The target is a DUF493 domain-containing protein from Flavobacteriaceae.

Target sequence: MNQQQEDFFERLKEELDKSTESWPLDYLYKFIVPNDENKIQQIESAFAGSDAKFTTKQSGKGNFISVSIRVMMPDADSIIDKYKQVSSVEGIISL

Starting minibinder sequence: SSIEKIILLFEFRKIIFDKVGENPGKDDIEKIIELLKLIAEEQGKESKRFFERLVEAAKKSGGDKEKLRKAFDKILEEDFRKEMKELEKEEQ

Structure prediction before any mutation:
Amino acid sequence: MNQQQEDFFERLKEELDKSTESWPLDYLYKFIVPNDENKIQQIESAFAGSDAKFTTKQSGKGNFISVSIRVMMPDADSIIDKYKQVSSVEGIISL
Amino acid sequence: SSIEKIILLFEFRKIIFDKVGENPGKDDIEKIIELLKLIAEEQGKESKRFFERLVEAAKKSGGDKEKLRKAFDKILEEDFRKEMKELEKEEQ
Repeated sequence: MNQQQEDFFERLKEELDKSTESWPLDYLYKFIVPNDENKIQQIESAFAGSDAKFTTKQSGKGNFISVSIRVMMPDADSIIDKYKQVSSVEGIISL
Repeated sequence: SSIEKIILLFEFRKIIFDKVGENPGKDDIEKIIELLKLIAEEQGKESKRFFERLVEAAKKSGGDKEKLRKAFDKILEEDFRKEMKELEKEEQ
């Protein structure tokens, strides 16, 4: 579980380093969480103090929220740190 | 990238089956369908088609978890074989 997550982050870093010509990068995060204001606030708090632009969308019956975050990120490690920071939100799915 | 899609699909499959548990009710399956539809809306064109296949399989399951598992496993295996063939072509 945690080892699989660390292997995923290592692969993501390699791909970002290979595919990114210059930094900062205009990066788009997409997360899905249960429709719980506290969980949405936790995600927003992870991006506090940044130029992040948030867009949300509810699922058909409103049980889930999609949170899209567009933000300039300075390097691959910073991108991964945000994934790690929000990974503790119960029920979160990172797309 | 195809690799990112494969990794996401493995993570997603684990999340779905861990959350549903052993004996899901119809409400649990309806929530899975709702979640898959939202994911499909967020994906690009090629990945959207894949997630829409998962939605149709969930609808056809009729609340039967084993039928759902088998359908999902088949869809994931077919997609994985397709991705591996494409990677082999790029390396040649």

All structures here are computed, so every effect on binding is a prediction rather than a measurement.

What happens to affinity when Leu38→Tyr is introduced into the binder's second helix, where leucine lies against the target's Ile32, Lys57, Ser59, Phe64 and Ser66? Predicted affinity falls sharply, and the starting design remains the parent sequence. Tyrosine hydrogen-bonds to target Ser66 and the Lys57 backbone, but binder Lys31, Glu41 and Glu42 each lose an interaction. The ring probably crowds a site that suits leucine.

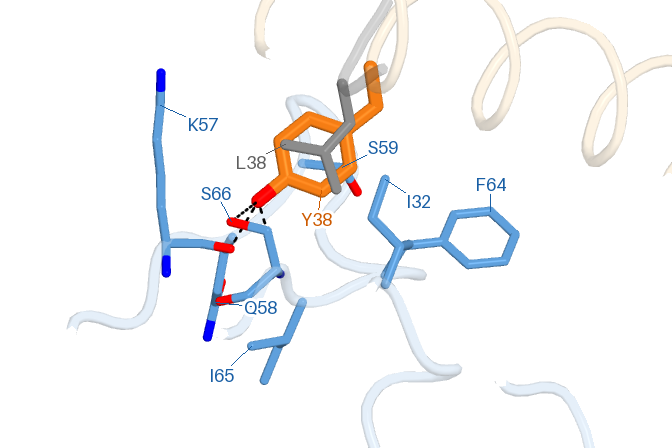
Leu38→Tyr, with the old side chain gray, the new one orange and target residues, including Ile32, Phe64 and Ser66, blue. These views use one predicted model apiece and draw its polar contacts as dashes; some don't hold up in repeat predictions, and the text doesn't count them.

Does Glu4→Gln, at a first-helix position with no steady target contact, improve binding, or is it a liability? Neither; it is predicted to be neutral and is not kept. Glutamine reaches target Phe8 while binder Ile39 loses target Leu95, perhaps an even trade.

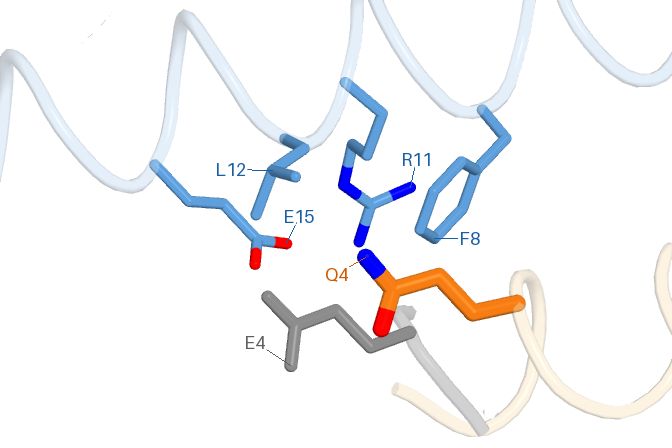
Glu4→Gln near target Phe8, Arg11, Leu12 and Glu15.

In your view, does Ser1→Arg, at the binder's unengaged N-terminus, make it stick better? No, modelled binding stays roughly where it was, and serine stays. Arginine finds no lasting partner either. The first helix picks up contacts, while binder Ile39 again parts from target Leu95.

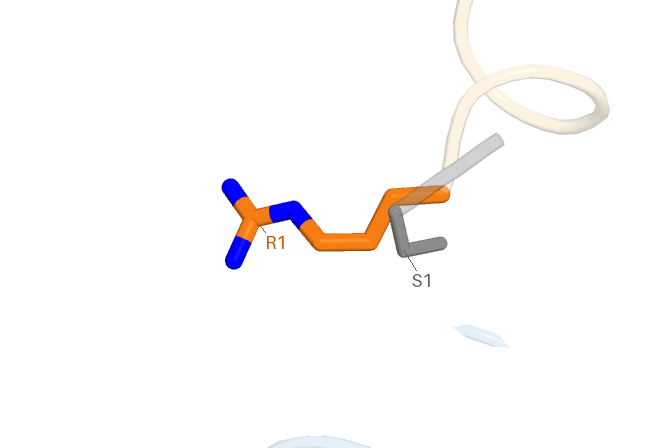
Ser1→Arg, with the old binder laid onto the new pose and no target residue close enough to draw.

Is binding preserved in the Leu35→Tyr variant, which replaces a second-helix residue touching target Ile32, Phe64 and Ile93? Yes, essentially preserved in the prediction, though the mutation is not adopted. Tyrosine keeps Ile32 and Phe64 but gives up Ile93, and the binder shifts, apparently accommodating the ring at no net benefit.

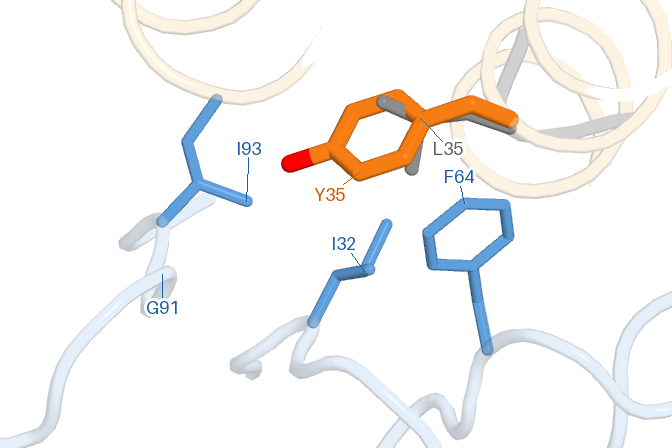
Leu35→Tyr among target Ile32, Phe64, Gly91 and Ile93.

What verdict would you give Ile3→Phe, Ile6→Val, Lys31→Ala and Glu41→Ser together? The two first-helix isoleucines have no steady target contact, while in the second helix Lys31 touches target Phe64 and Glu41 forms a salt bridge with target Lys57. Favourable; predicted binding goes up, and this variant becomes the parent sequence.

The binder repositions, with Phe3 against target Asp7 and Arg11 and Ser41 hydrogen-bonded to target Lys57. Val6 stays out of contact, and Ala31 only grazes target Phe64. The new aromatic contact may help, but no single mutation can be credited.

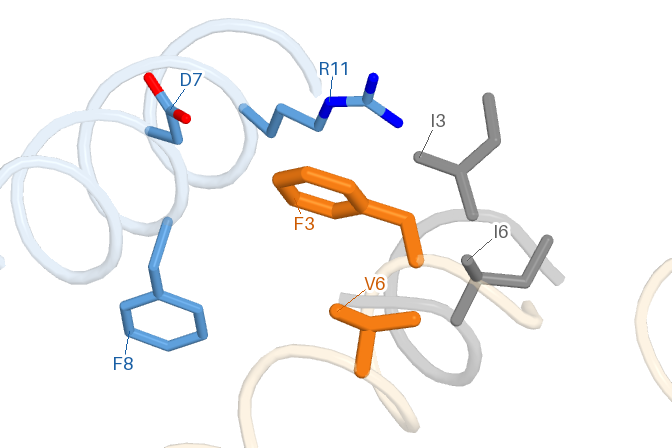
Ile3→Phe and Ile6→Val with target Asp7, Phe8 and Arg11, the old binder laid onto the new pose.

How does affinity respond to Phe3→Ala, Phe12→Val, Leu35→Ala and Leu38→Ile? Phe3 rests on target Asp7 and Arg11, Phe12 brushes target Ile93, and the leucines cover the patch around target Phe64. Predicted affinity falls steeply, and the variant is dropped. It cannot be placed reliably on the target, so its contacts offer no explanation, though removing so much hydrophobic surface is a plausible cause.

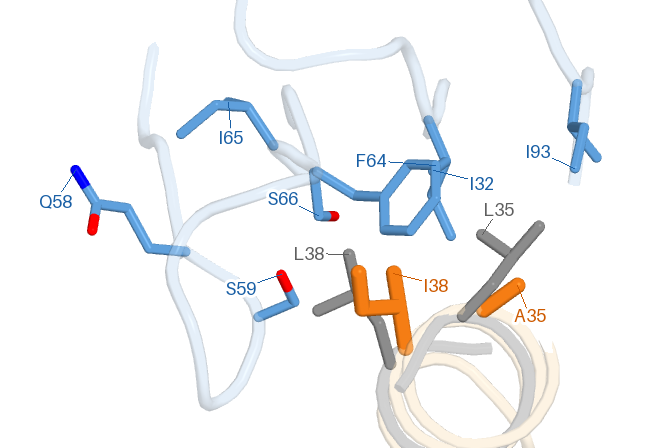
Leu38→Ile and Leu35→Ala laid onto the earlier pose, near target Ile32, Phe64, Ser66 and Ile93.

Is Ile7→Phe a help or a liability, given that this first-helix isoleucine sits against target Phe8? Neither; the computed effect is neutral, and isoleucine is retained. The ring keeps Phe8 and adds target Gln5, so extra contact need not mean a better design.

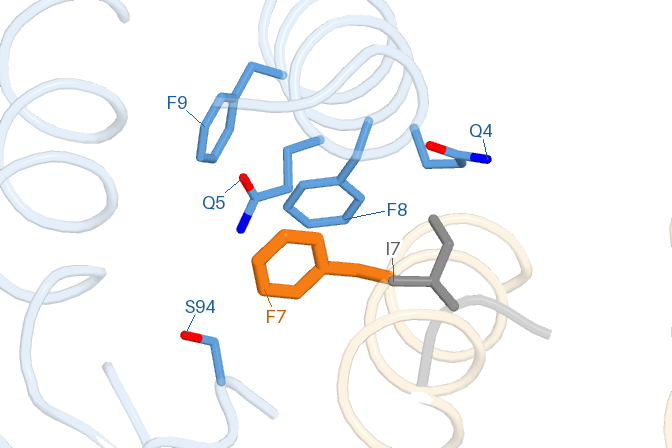
Ile7→Phe near target Gln4, Gln5, Phe8 and Phe9.

Would you expect Phe3→Tyr, which adds a hydroxyl to the ring lying on target Asp7 and Arg11, to make the binder stick better? No, predicted binding hardly moves, and the parent sequence stands. Tyrosine holds only Arg11, which suggests that the Asp7 contact matters little.

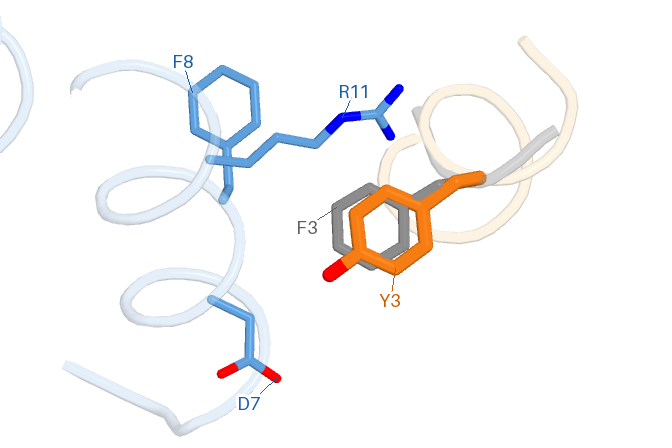
Phe3→Tyr beside target Asp7, Phe8 and Arg11.

Is binding preserved when Leu38→Tyr is made in the present parent sequence, where leucine touches its original partners plus target Ile65? No, predicted binding is greatly reduced, and leucine stays. No reliable arrangement of the complex emerges, but the same outcome in two backgrounds supports the idea that tyrosine is too bulky here.

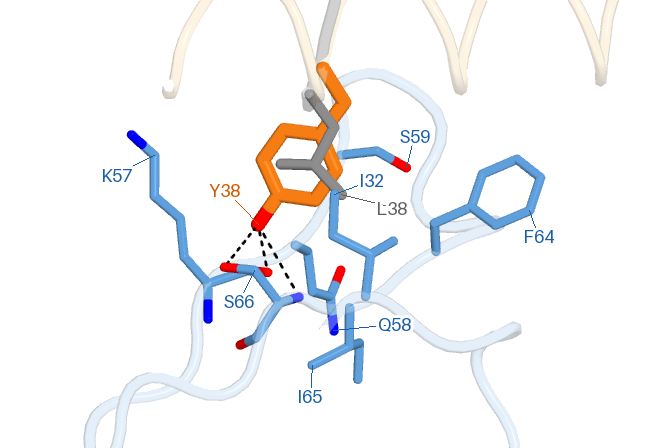
Leu38→Tyr among target Ile32, Lys57, Phe64, Ile65 and Ser66.

How would you judge Phe10→Met, which replaces a first-helix ring touching target Gln4? Neutral; modelled binding is flat, and the mutation is left behind. Methionine touches Gln4 as well, so this contact seems not to need an aromatic side chain.

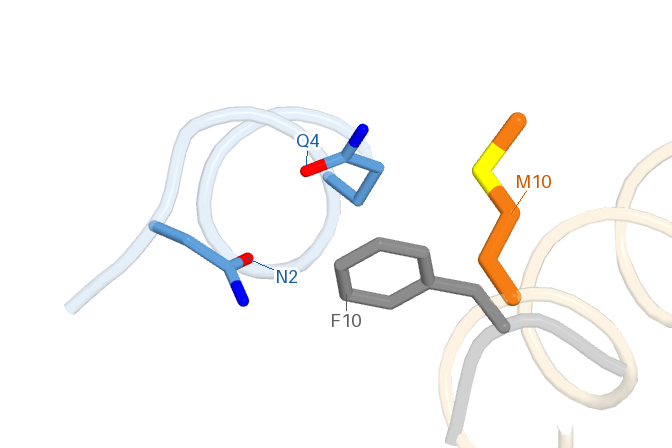
Phe10→Met near target Asn2 and Gln4.

What happens to affinity with Lys19→His, at a first-helix lysine that forms a salt bridge with target Glu90? Predicted affinity holds steady, and the parent sequence is unchanged. Histidine scarcely reaches Glu90, so the bridge probably contributes little, as is common when water competes for the charges.

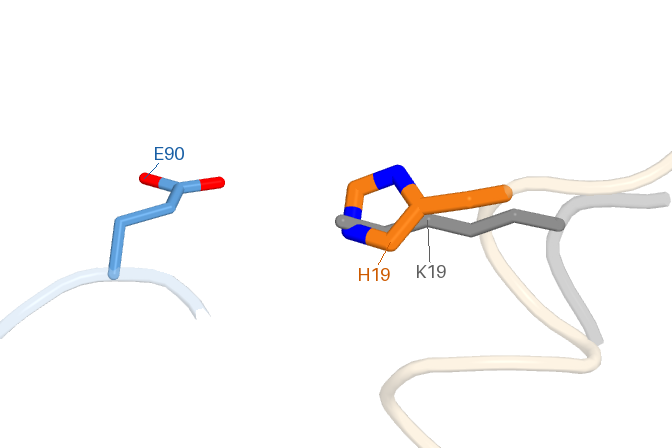
Lys19→His beside target Glu90.

Does Glu42→Arg improve binding, or is it a liability? This second-helix glutamate forms salt bridges with target Lys30 and Lys57, hydrogen-bonds to Ser66 and touches Leu95. The mutation is a major predicted liability and is discarded. Arginine keeps a backbone hydrogen bond to Lys30 and bonds to target Ser66 and Ser68, but both salt bridges vanish. Hydrogen bonds probably cannot compensate for placing a positive charge beside two lysines.

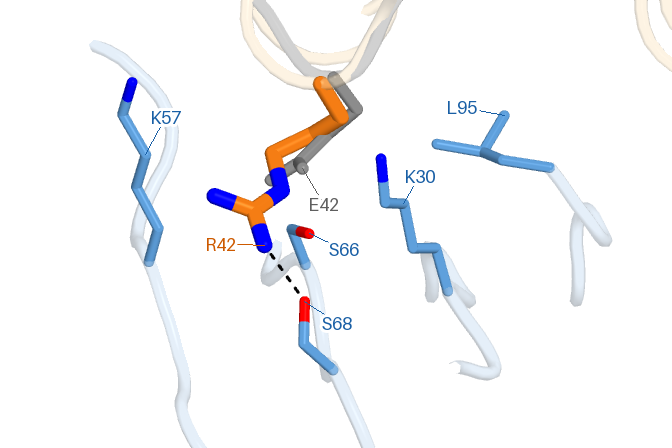
Glu42→Arg among target Lys30, Lys57, Ser66, Ser68 and Leu95.

Do you think Phe10→Tyr, Glu11→Lys, Lys19→Leu and Glu42→Asp together make the binder stick better? Phe10 touches target Gln4, Glu11 skims target residues including Gln5 and Ile93, Lys19 pairs with target Glu90, and Glu42 bridges target Lys30 and Lys57. No, they make predicted binding far worse, and none is kept.

Tyr10 and Leu19 have no lasting partners, although Lys11 reaches target Phe8 and the Ser94 backbone. Asp42 keeps the salt bridge to target Lys57 but loses the one to Lys30. Aspartate may be too short to serve both lysines, but the other mutations could share the blame.

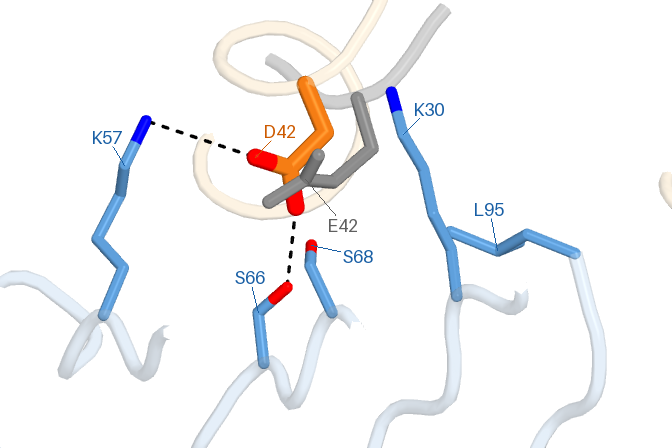
Glu42→Asp among target Lys30, Lys57, Ser66, Ser68 and Leu95.

Is binding preserved in the Ile15→Met variant, which alters a first-helix residue resting on target loop residues Gly91 and Ile93? Preserved and improved, according to the prediction, and this becomes the parent sequence. Methionine keeps both contacts and extends to target Ile32, Val33, Pro34 and Phe64. Its longer, unbranched chain seems to reach hydrophobic surface that isoleucine cannot.

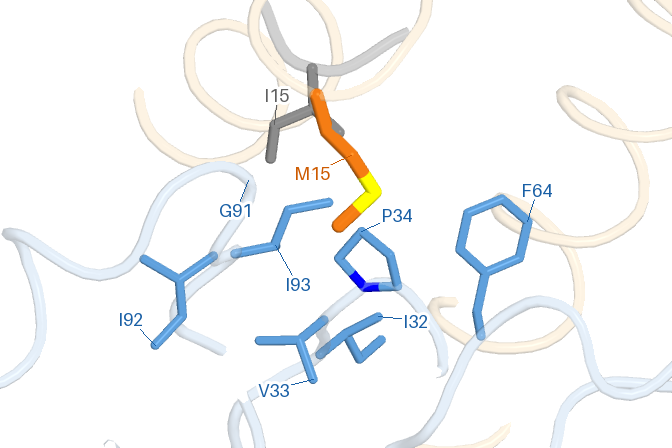
Ile15→Met among target Ile32, Val33, Pro34, Phe64, Gly91 and Ile93.

What is your verdict on Phe3→Leu, now that the ring touches target Asp7, Phe8 and Arg11? Unfavourable; computed binding goes down, so phenylalanine stays. Leucine loses Asp7, and binder Met15 loses target Ile32. Since tyrosine also gives up Asp7 without a predicted penalty, the likelier explanation is that a broad, flat ring suits this site in this pose.

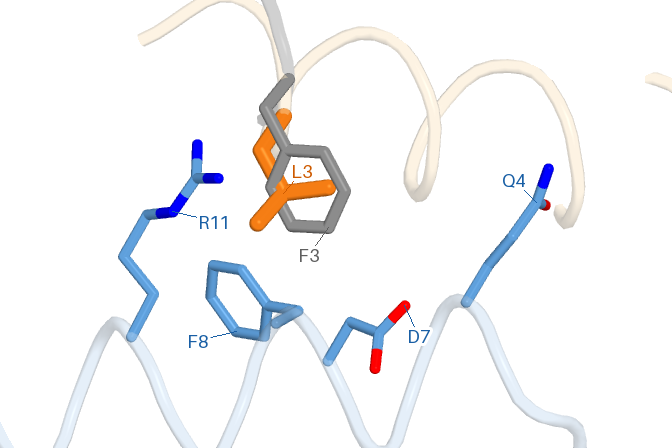
Phe3→Leu near target Gln4, Asp7, Phe8 and Arg11.

What happens to affinity when Phe12→His is introduced into the first helix, where phenylalanine makes only glancing contact with target Ile93? Predicted affinity rises sharply, and the variant becomes the parent sequence. Histidine nestles against target Phe8 and Leu95 and hydrogen-bonds to the Ser94 backbone, a bond that phenylalanine's side chain cannot make.

The binder also settles differently. Its Glu4 pairs with target Lys18 and its Leu8 meets target Phe8 and Arg11, while its Phe3 loses its contacts. The new hydrogen bond may anchor this arrangement, so the gain could come from much of the helix.

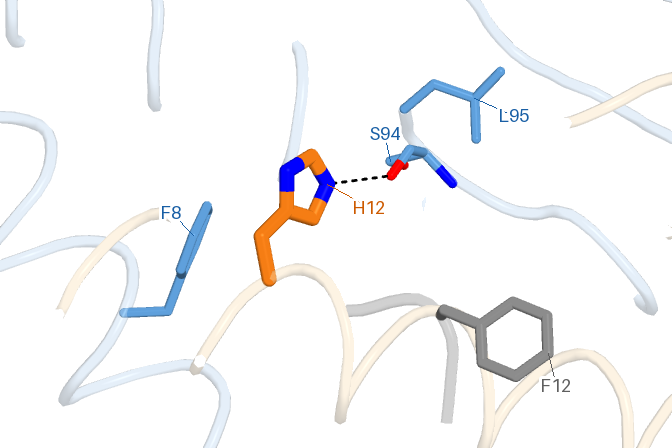
Phe12→His with target Phe8, Ser94 and Leu95, the old binder laid onto the new pose.

Do Glu11→Asp, Met15→Arg, Glu34→Arg and Leu35→Met improve binding, or are they a liability? Glu11 now pairs with target Arg11, and Met15 lies on target Gln4, Gln5 and Phe8. Glu34 hydrogen-bonds into the target loop from Ser59 to Asn63, and Leu35 touches target Phe64 and Ile93. They are a severe predicted liability and are rejected. The variant has no dependable docked position to inspect. Arginine at 34 may well disrupt the loop's hydrogen bonds, but its effect cannot be separated from the others.

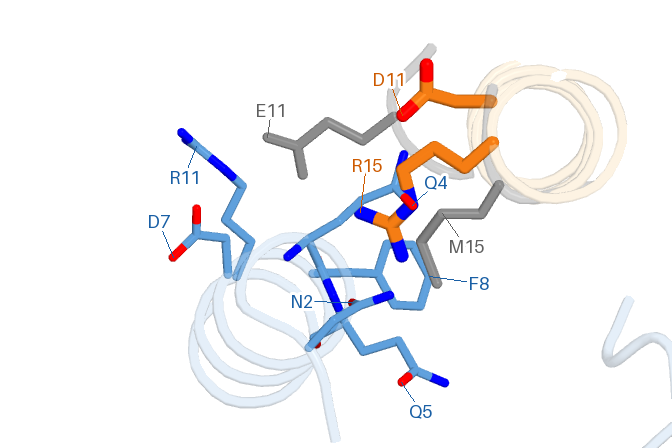
Met15→Arg and Glu11→Asp laid onto the earlier pose, near target Gln4, Gln5, Phe8 and Arg11.

Would you say Ile7→Thr, at a residue now leaning on target Arg11, makes the binder stick better? No, predicted binding stays about level, and isoleucine remains. Threonine hydrogen-bonds to Arg11, apparently replacing a packing contact with a polar one of similar worth.

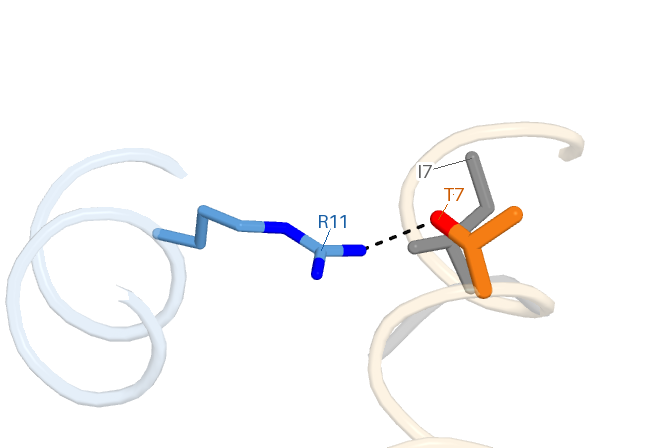
Ile7→Thr beside target Arg11.

Is binding preserved with Glu11→Gln, Ile16→Val, Val20→Ala and Leu35→Ala? Glu11 has its salt bridge to target Arg11, Ile16 covers target Ile93 and Leu95, Val20 grazes Ile93, and Leu35 meets target Phe64 and Ile93. No, modelled binding is much reduced, and the variant is set aside. Val16 and Ala20 keep their predecessors' contacts, but Gln11 loses the salt bridge and Ala35 loses Ile93. The missing charge and thinner hydrophobic packing may both contribute.

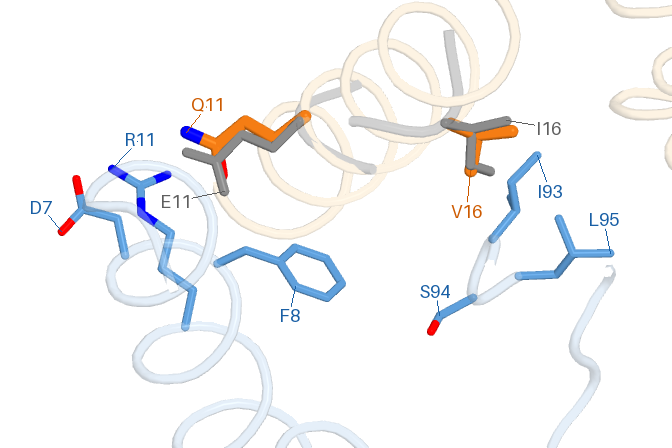
Ile16→Val and Glu11→Gln near target Phe8, Arg11, Ile93 and Leu95.

The best design overall carries Ile3→Phe, Ile6→Val, Phe12→His, Ile15→Met, Lys31→Ala and Glu41→Ser. It is predicted to bind far better than the starting design, and its interface is modelled with confidence.

Final sequence: SSFEKVILLFEHRKMIFDKVGENPGKDDIEAIIELLKLIASEQGKESKRFFERLVEAAKKSGGDKEKLRKAFDKILEEDFRKEMKELEKEEQ

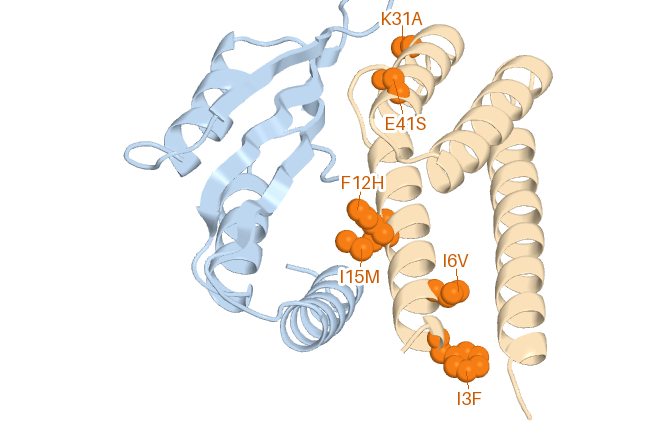
The final complex, with the target pale blue, the binder pale orange and side chains that differ from the start as orange spheres.

Against this target, the predictions favour a binder that engages through two helices. The second helix covers the target's strands, with Leu38 against Ile32, Phe64 and Ser66, flanked by the binder's hydrophobic Leu35 and Ile39. A glutamate sits on either side of this patch: binder Glu34 hydrogen-bonds into the target's Ser59 to Asn63 loop, and binder Glu42 has the charge and reach to pair with both target Lys30 and Lys57.

On the first helix, the predictions favour histidine at 12, which combines packing with a hydrogen bond to the target's Ser94 backbone. Around it, binder Leu8 and Met15 meet target Phe8, binder Ile16 covers target Ile93 and Leu95, and binder Glu4, Lys5 and Glu11 complement target Lys18, Glu15 and Arg11. Methionine at 15 and an aromatic ring at 3 are favoured before His12 repositions the helix, so their value may depend on the pose. Positions 1, 7, 10 and 19 tolerate the single mutations tried.

The predictions argue most clearly against tyrosine at 38 and arginine at 42. Less certainly, because these mutations come in groups, they also discourage shortening Glu42, reversing the charge of Glu34, and trimming Leu35 to alanine.